A minibinder against RNA 2',3'-cyclic phosphodiesterase

The starting design was a 65-residue helical minibinder that lay against RNA 2',3'-cyclic phosphodiesterase from Pseudomonadaceae, mainly through its first two helices. Every structure and binding effect described here was computed, not measured.

Target sequence: MPRLFIALELPEPVKQALLQLAEPMPGARWQSAEQLHLTLRFVGEVAAGQVEQVIAALTSLRFRDFTLTVKGMGWFGPPRRPLALWAGVSPQAPLRRLKQQLDHLLAEAGIGPDRQGYKPHITLARLHGPQPGPEDYVQRHKDLRGPCFRVEHVSLFLSDLSEQGASYRVLGRYPCVEE

Starting design: MSLDDFSPEQQEKIMMIIEALRNDNPSEEEIRAYARSFARYFFGDSGASEEYVEELVQFLIEARR

Folding the sequences together gives this model.
Amino acid sequence: MPRLFIALELPEPVKQALLQLAEPMPGARWQSAEQLHLTLRFVGEVAAGQVEQVIAALTSLRFRDFTLTVKGMGWFGPPRRPLALWAGVSPQAPLRRLKQQLDHLLAEAGIGPDRQGYKPHITLARLHGPQPGPEDYVQRHKDLRGPCFRVEHVSLFLSDLSEQGASYRVLGRYPCVEE
Amino acid sequence: MSLDDFSPEQQEKIMMIIEALRNDNPSEEEIRAYARSFARYFFGDSGASEEYVEELVQFLIEARR
Repeated sequence: MPRLFIALELPEPVKQALLQLAEPMPGARWQSAEQLHLTLRFVGEVAAGQVEQVIAALTSLRFRDFTLTVKGMGWFGPPRRPLALWAGVSPQAPLRRLKQQLDHLLAEAGIGPDRQGYKPHITLARLHGPQPGPEDYVQRHKDLRGPCFRVEHVSLFLSDLSEQGASYRVLGRYPCVEE
Repeated sequence: MSLDDFSPEQQEKIMMIIEALRNDNPSEEEIRAYARSFARYFFGDSGASEEYVEELVQFLIEARR
């Protein structure tokens, strides 16, 4: 069953810089350019009429562009089973304001807010199996200050999860306001 | 709580956790560590309640079967 989420697409130069972070590492499956993104909101399964309401909310979104910098590196998972490597972004304040505006418009359309918090991140790699944790890699990149980029639009994605993994298709792009 | 409640990325991570649980058969306390790590990764250090974490632990215990 197709499901919706809202995310920031990364410009091609940013994707290329992030792809260059990949190195041979046992158990790592590095994200492809098509998989790199920064999620703003998961919407989930929606009825056909609700898709139009989500599109209307996104069409109503008014935000000024802002710049994010890829900054920081971490990993997640229990101590003996790392599961992912990720990069952070900075500054978070304008991103969180955009998220709040989006959540407000979706709530007006009957799609309530997430009840949990929001941690912005870009997944760089999936990690499989026991391995000497990624601490050495993360330490080498602890001061990561990667490319900066303008956030000039918000994208609506359709996701479909299959045995081959998640696939994504962009349903629409919603630009920032001029001026 | 069901798998459909999770985003595509969350589902991917949930499936990786379930695989690890089946391979390692960890204690409930270790399963809680997985759940807390998941919550911090997606919601931040204070972004999920203890109620959410406990609900996730129970989901993971059931899903391992």

On binder helix 1, Pro8 rested against target Phe42, Glu12 formed a salt bridge with target Arg126, and Lys13 lay on target Phe76. On helix 2, Tyr34 met target Pro78, Arg81 and Leu83, while Tyr41 sat against target Phe76, Trp86 and His121.

The first variant carried the binder edit p.Pro8Gly, and predicted binding was stronger. The proline had touched target Phe42, Ser159 and Tyr168, whereas the glycine made a backbone hydrogen bond to target Asp114. The pose shifted: binder Glu9 gained a hydrogen bond to the target Lys119 backbone, binder Lys13 gained one to target His121, and binder Ile17 reached target Phe76. Removing the rigid ring probably let helix 1 settle differently. This became the working design.

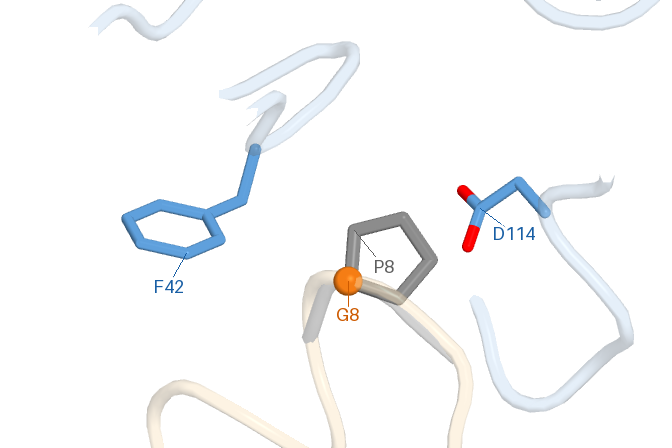
The p.Pro8Gly edit, with the old binder laid onto the new pose, the old side chain gray, the new residue orange, and target Phe42 and Asp114 blue. Each close-up shows one of several predicted models, with close polar atoms joined by dashes; only those that persist from model to model count as bonds in the text.

With p.Tyr41Phe, computed binding went up. The helix 2 ring stayed against target Phe76, Trp86 and Lys119, giving up a backbone hydrogen bond to Lys119 and gaining contact with target His121. Phenylalanine lacks only tyrosine's hydroxyl, so this largely aromatic patch seemed to prefer a nonpolar ring. The edit was kept.

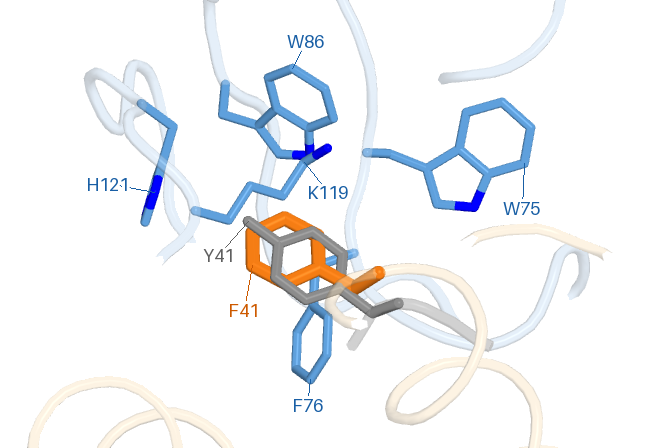
The p.Tyr41Phe edit among target Trp75, Phe76, Trp86, Lys119 and His121.

The edit p.Ala33Glu left predicted binding about the same. Either residue on helix 2 leaned on target Pro78, and the new charge found no partner. Binder Met16 and Asp24 lost their packing against target Phe76 and Arg81, respectively, at no evident cost. The working design retained alanine.

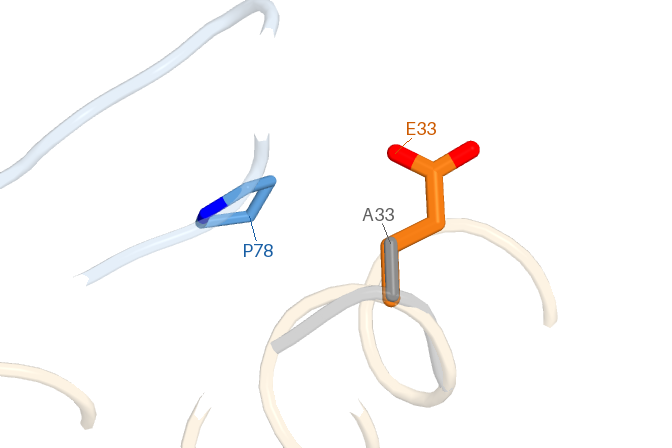
The p.Ala33Glu edit beside target Pro78.

In helix 1, p.Lys13His made predicted binding weaker. Histidine still touched target Phe76 but lost lysine's hydrogen bond to target His121. Binder Glu9 also lost its bond to the target Lys119 backbone, although binder Phe43 gained contact with target Gly117. The shorter, stiffer side chain probably could not both cover the target ring and reach the polar partner. Lysine stayed.

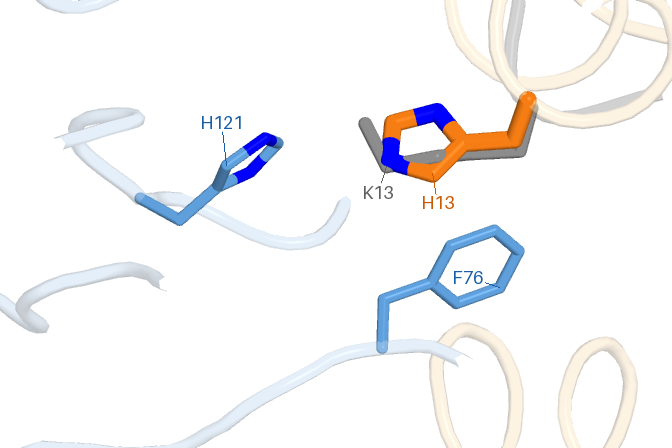
The p.Lys13His edit with target Phe76 and His121.

When p.Ser7Asn, p.Tyr34Ile and p.Phe41Val came together, the modelled interface deteriorated sharply. The variant could not be placed reliably on the target, so its contacts were unknown. Previously, Ser7 in the binder's opening loop had hydrogen-bonded to the target Gly117 backbone, and the two helix 2 rings had covered the patches around target Pro78 and Phe76. Smaller, beta-branched residues may have removed needed packing, but no single edit could be blamed. All three were dropped.

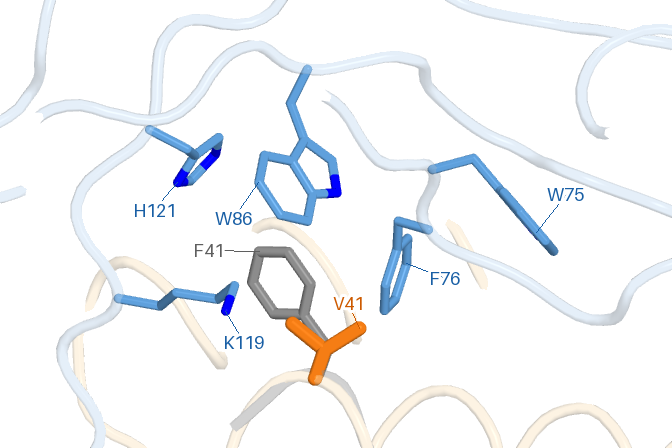
The p.Phe41Val edit, with the variant laid onto the earlier design's pose, near target Trp75, Phe76, Trp86, Lys119 and His121.

Pairing p.Ala20Gly with p.Phe38Leu sent computed binding far down. Ala20 on binder helix 1 had only grazed target Leu83, and glycine made no lasting contact. On helix 2, Leu38 touched target Phe76 as phenylalanine had, and binder Phe43 gained contacts with target Gln116 and Gly117. These contacts did not explain so large a loss. Glycine may have loosened its helix, or leucine may have supported the fold less well. Neither edit was kept.

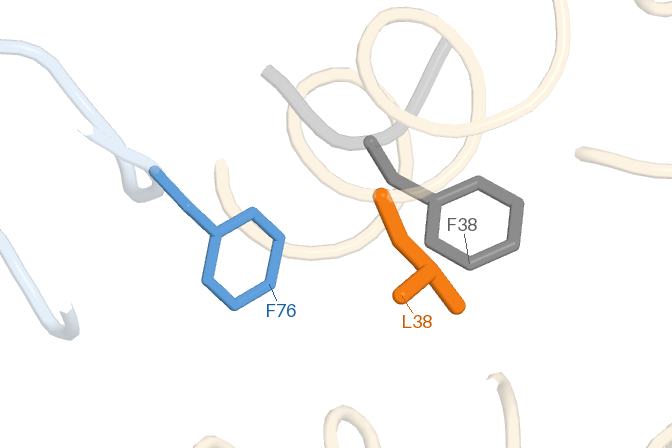
The p.Phe38Leu edit next to target Phe76.

After p.Glu19Asp, computed binding was essentially unchanged. The glutamate on helix 1 had formed a salt bridge with target Arg126, while the shorter aspartate had no persistent partner. That bridge apparently contributed little, and the working design stayed as it was.

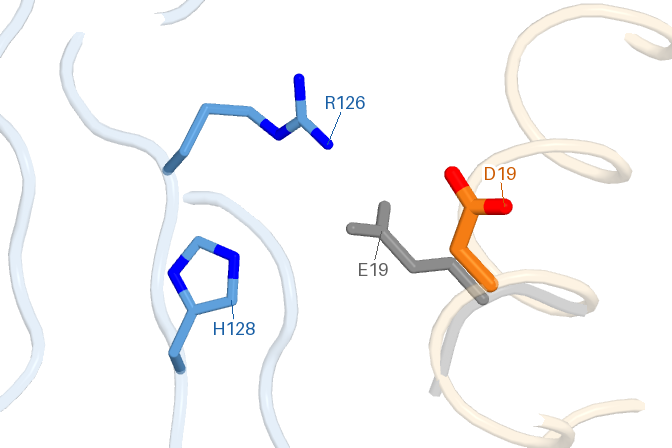
The p.Glu19Asp edit with target Arg126 and His128.

On its own, p.Phe41Leu made predicted binding much weaker. Leucine still reached target Phe76 and Lys119 but no longer met Trp86 or His121. Hydrophobic character alone thus seemed insufficient, and a broad, flat ring was probably needed to span the patch. This also fitted the earlier variant containing valine here. Phenylalanine remained.

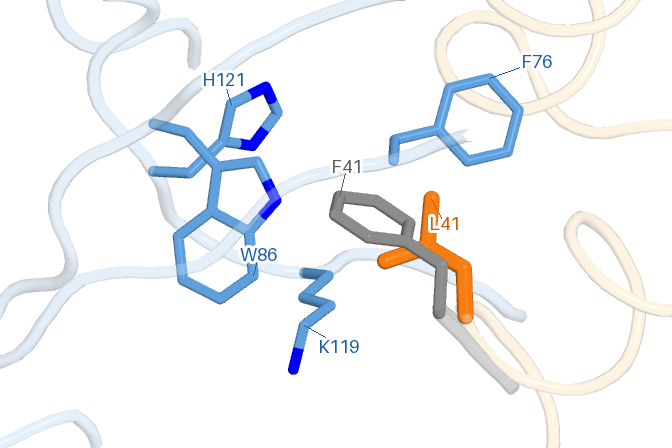
The p.Phe41Leu edit among target Phe76, Trp86, Lys119 and His121.

Together, p.Lys13Val and p.Asp24Gln were expected to hurt binding greatly. Valine stayed against target Phe76 but could not hydrogen-bond to target His121. Farther along helix 1, glutamine replaced aspartate's packing and salt bridge to target Arg81 with a hydrogen bond. The loss at binder position 13 echoed the histidine variant, though giving up the charge pair could also have mattered. Both edits were discarded.

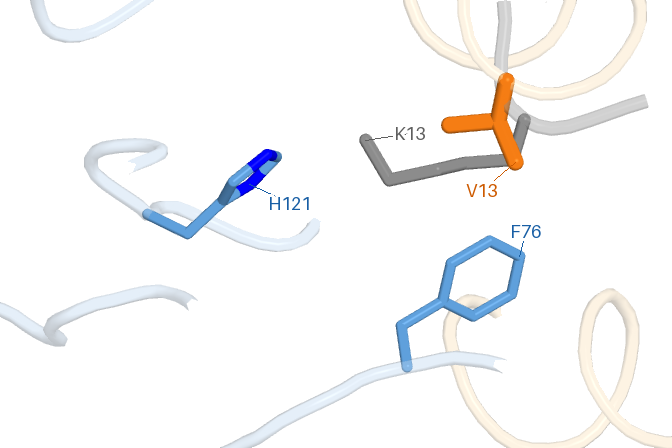
The p.Lys13Val edit with target Phe76 and His121.

With p.Glu9Gln and p.Gln10Met in helix 1, the modelled interface improved. Binder Gln9 kept glutamate's contact with target Tyr118 and its hydrogen bond to the target Lys119 backbone. It also reached target Phe42 and lay against target His121 instead of hydrogen-bonding to it. Binder Met10 settled on target Gly117, which glutamine had only brushed. A neutral amide may have suited the aromatic surroundings of position 9 better than a charge, although this variant alone could not separate the edits. Both entered the working design.

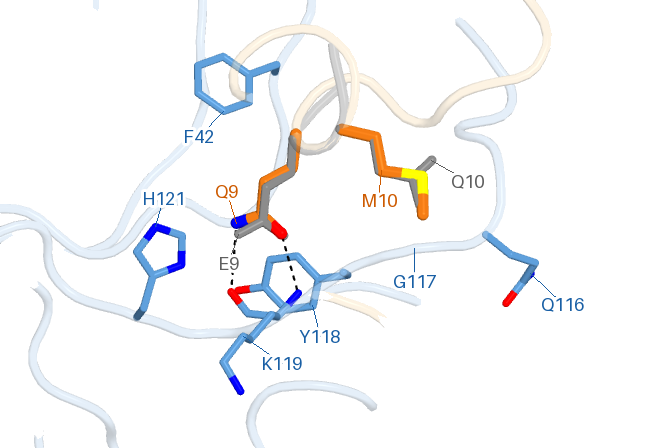
The p.Glu9Gln and p.Gln10Met edits with target Phe42, Gln116, Gly117, Tyr118, Lys119 and His121.

The reversal p.Met10Gln made no appreciable difference to predicted binding. Glutamine now rested on target Gly117 just as methionine did, which pointed to binder Gln9 as the source of the preceding gain. The working design continued with Met10.

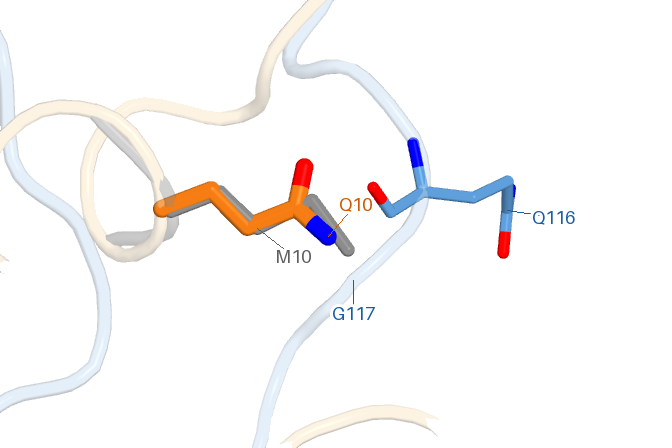
The p.Met10Gln edit beside target Gln116 and Gly117.

For p.Gln9Met with p.Ile14Val, computed binding held about level. Methionine lost the hydrogen bond to the target Lys119 backbone but fitted against target Phe42, Tyr118, Lys119 and His121. Binder position 14 had no consistent target contact with either residue. A flexible, uncharged side chain at position 9 therefore seemed to matter more than that particular bond. Neither edit was adopted.

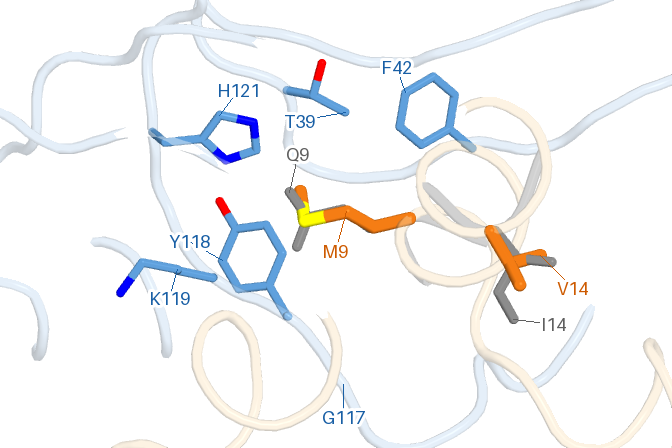
The p.Gln9Met and p.Ile14Val edits with target Thr39, Phe42, Gly117, Tyr118, Lys119 and His121.

The combination of p.Met10Gln, p.Asn23Arg and p.Ser37Ala was expected to help binding. Binder position 10 remained on target Gly117. Arg23 on binder helix 1 lightly touched target His128 and Gly129, where asparagine had made no stable contact, and Ala37 on helix 2 sat against target Gly77 and Pro78 as serine had. Such small contact changes did not explain the gain. Since p.Met10Gln alone had been neutral, one or both of the other edits probably contributed, with alanine perhaps stabilizing its helix. All three were carried forward.

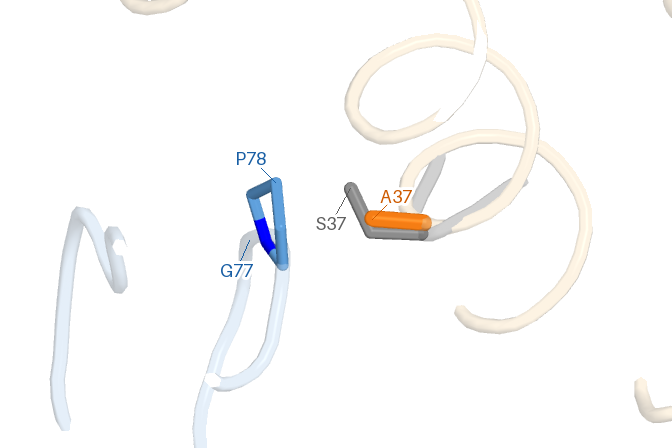
The p.Ser37Ala edit against target Gly77 and Pro78.

Combining p.Ala33Glu with p.Glu55Ala left predicted binding much as it was. Binder Glu33 kept the contact with target Pro78 and this time added a salt bridge to target Arg80, while position 55 on helix 3 had no regular target partner before or after. The new bridge brought no evident benefit, perhaps because water competes well for surface charges. The working design was unchanged.

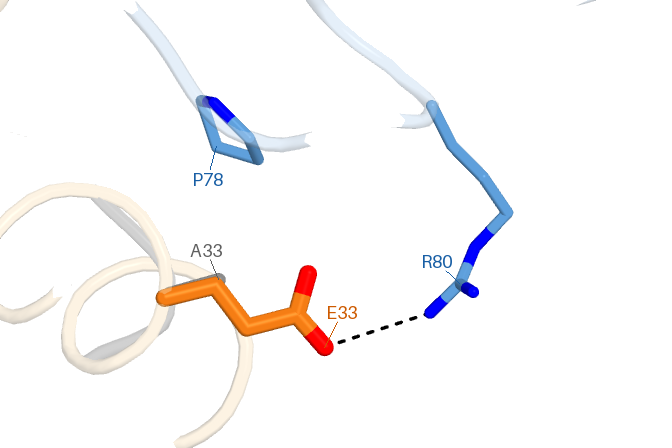
The p.Ala33Glu edit with target Pro78 and Arg80.

With p.Gln9Phe, computed binding went down. The ring kept contact with target Phe42 and Tyr118 and reached target Thr39, Leu40 and Arg41, but lost target His121 and the hydrogen bond to the target Lys119 backbone. Binder Ser7 and Gln10 also lost their hold on target Gly117. The rigid bulk probably displaced this stretch from the target loop, a cost that flexible methionine had avoided. Glutamine stayed.

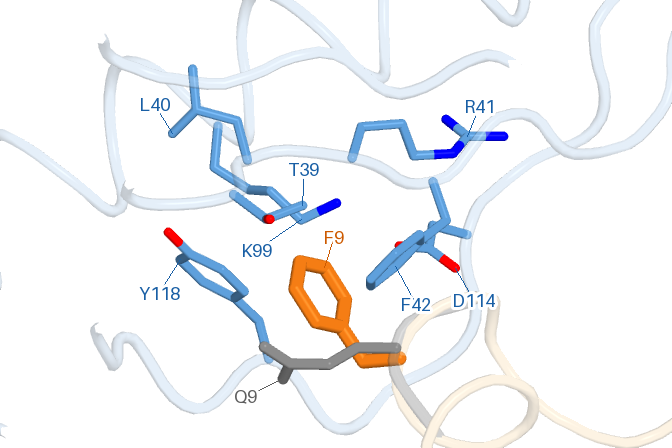
The p.Gln9Phe edit with target Thr39, Leu40, Arg41, Phe42, Lys99, Asp114 and Tyr118.

The best design overall carried p.Pro8Gly, p.Glu9Gln, p.Asn23Arg, p.Ser37Ala and p.Tyr41Phe. Its predicted binding was far stronger than that of the starting design, and its interface was modelled with confidence.

Final design: MSLDDFSGQQQEKIMMIIEALRRDNPSEEEIRAYARAFARFFFGDSGASEEYVEELVQFLIEARR

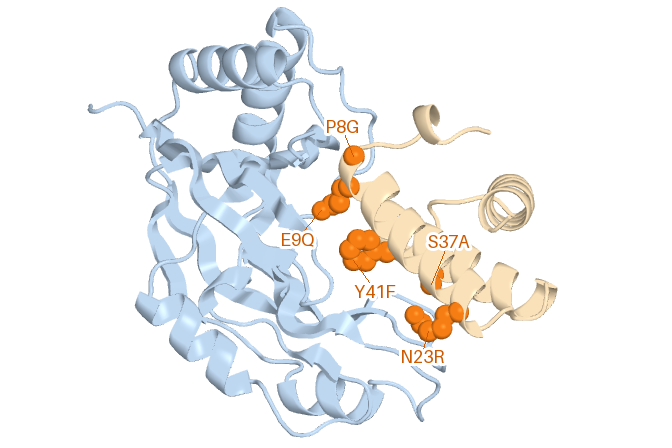
The whole final complex, with the target pale blue, the binder pale orange, and side chains that differ from the start as orange spheres.

Overall, the predictions favored a binder that covered target Phe76, Trp86 and His121 while following the target loop from Asp114 to Lys119. They favored phenylalanine at binder position 41 to span the aromatic patch, and lysine at 13 to lie on target Phe76 while reaching His121. Beside the loop, they preferred glycine to proline at binder position 8, and a flexible, neutral glutamine or methionine at 9. Keeping binder Ser7, Ala20, Asp24, Tyr34 and Phe38, and choosing Arg23 and Ala37, had support only from combined edits.

The predictions argued against a smaller aliphatic residue at binder position 41, a shorter side chain at 13, and a bulky ring or, probably, a negative charge at 9. Salt bridges from binder positions 19 and 33 made little computed difference, so close fit at the aromatic patch and its neighboring loop appeared to matter most.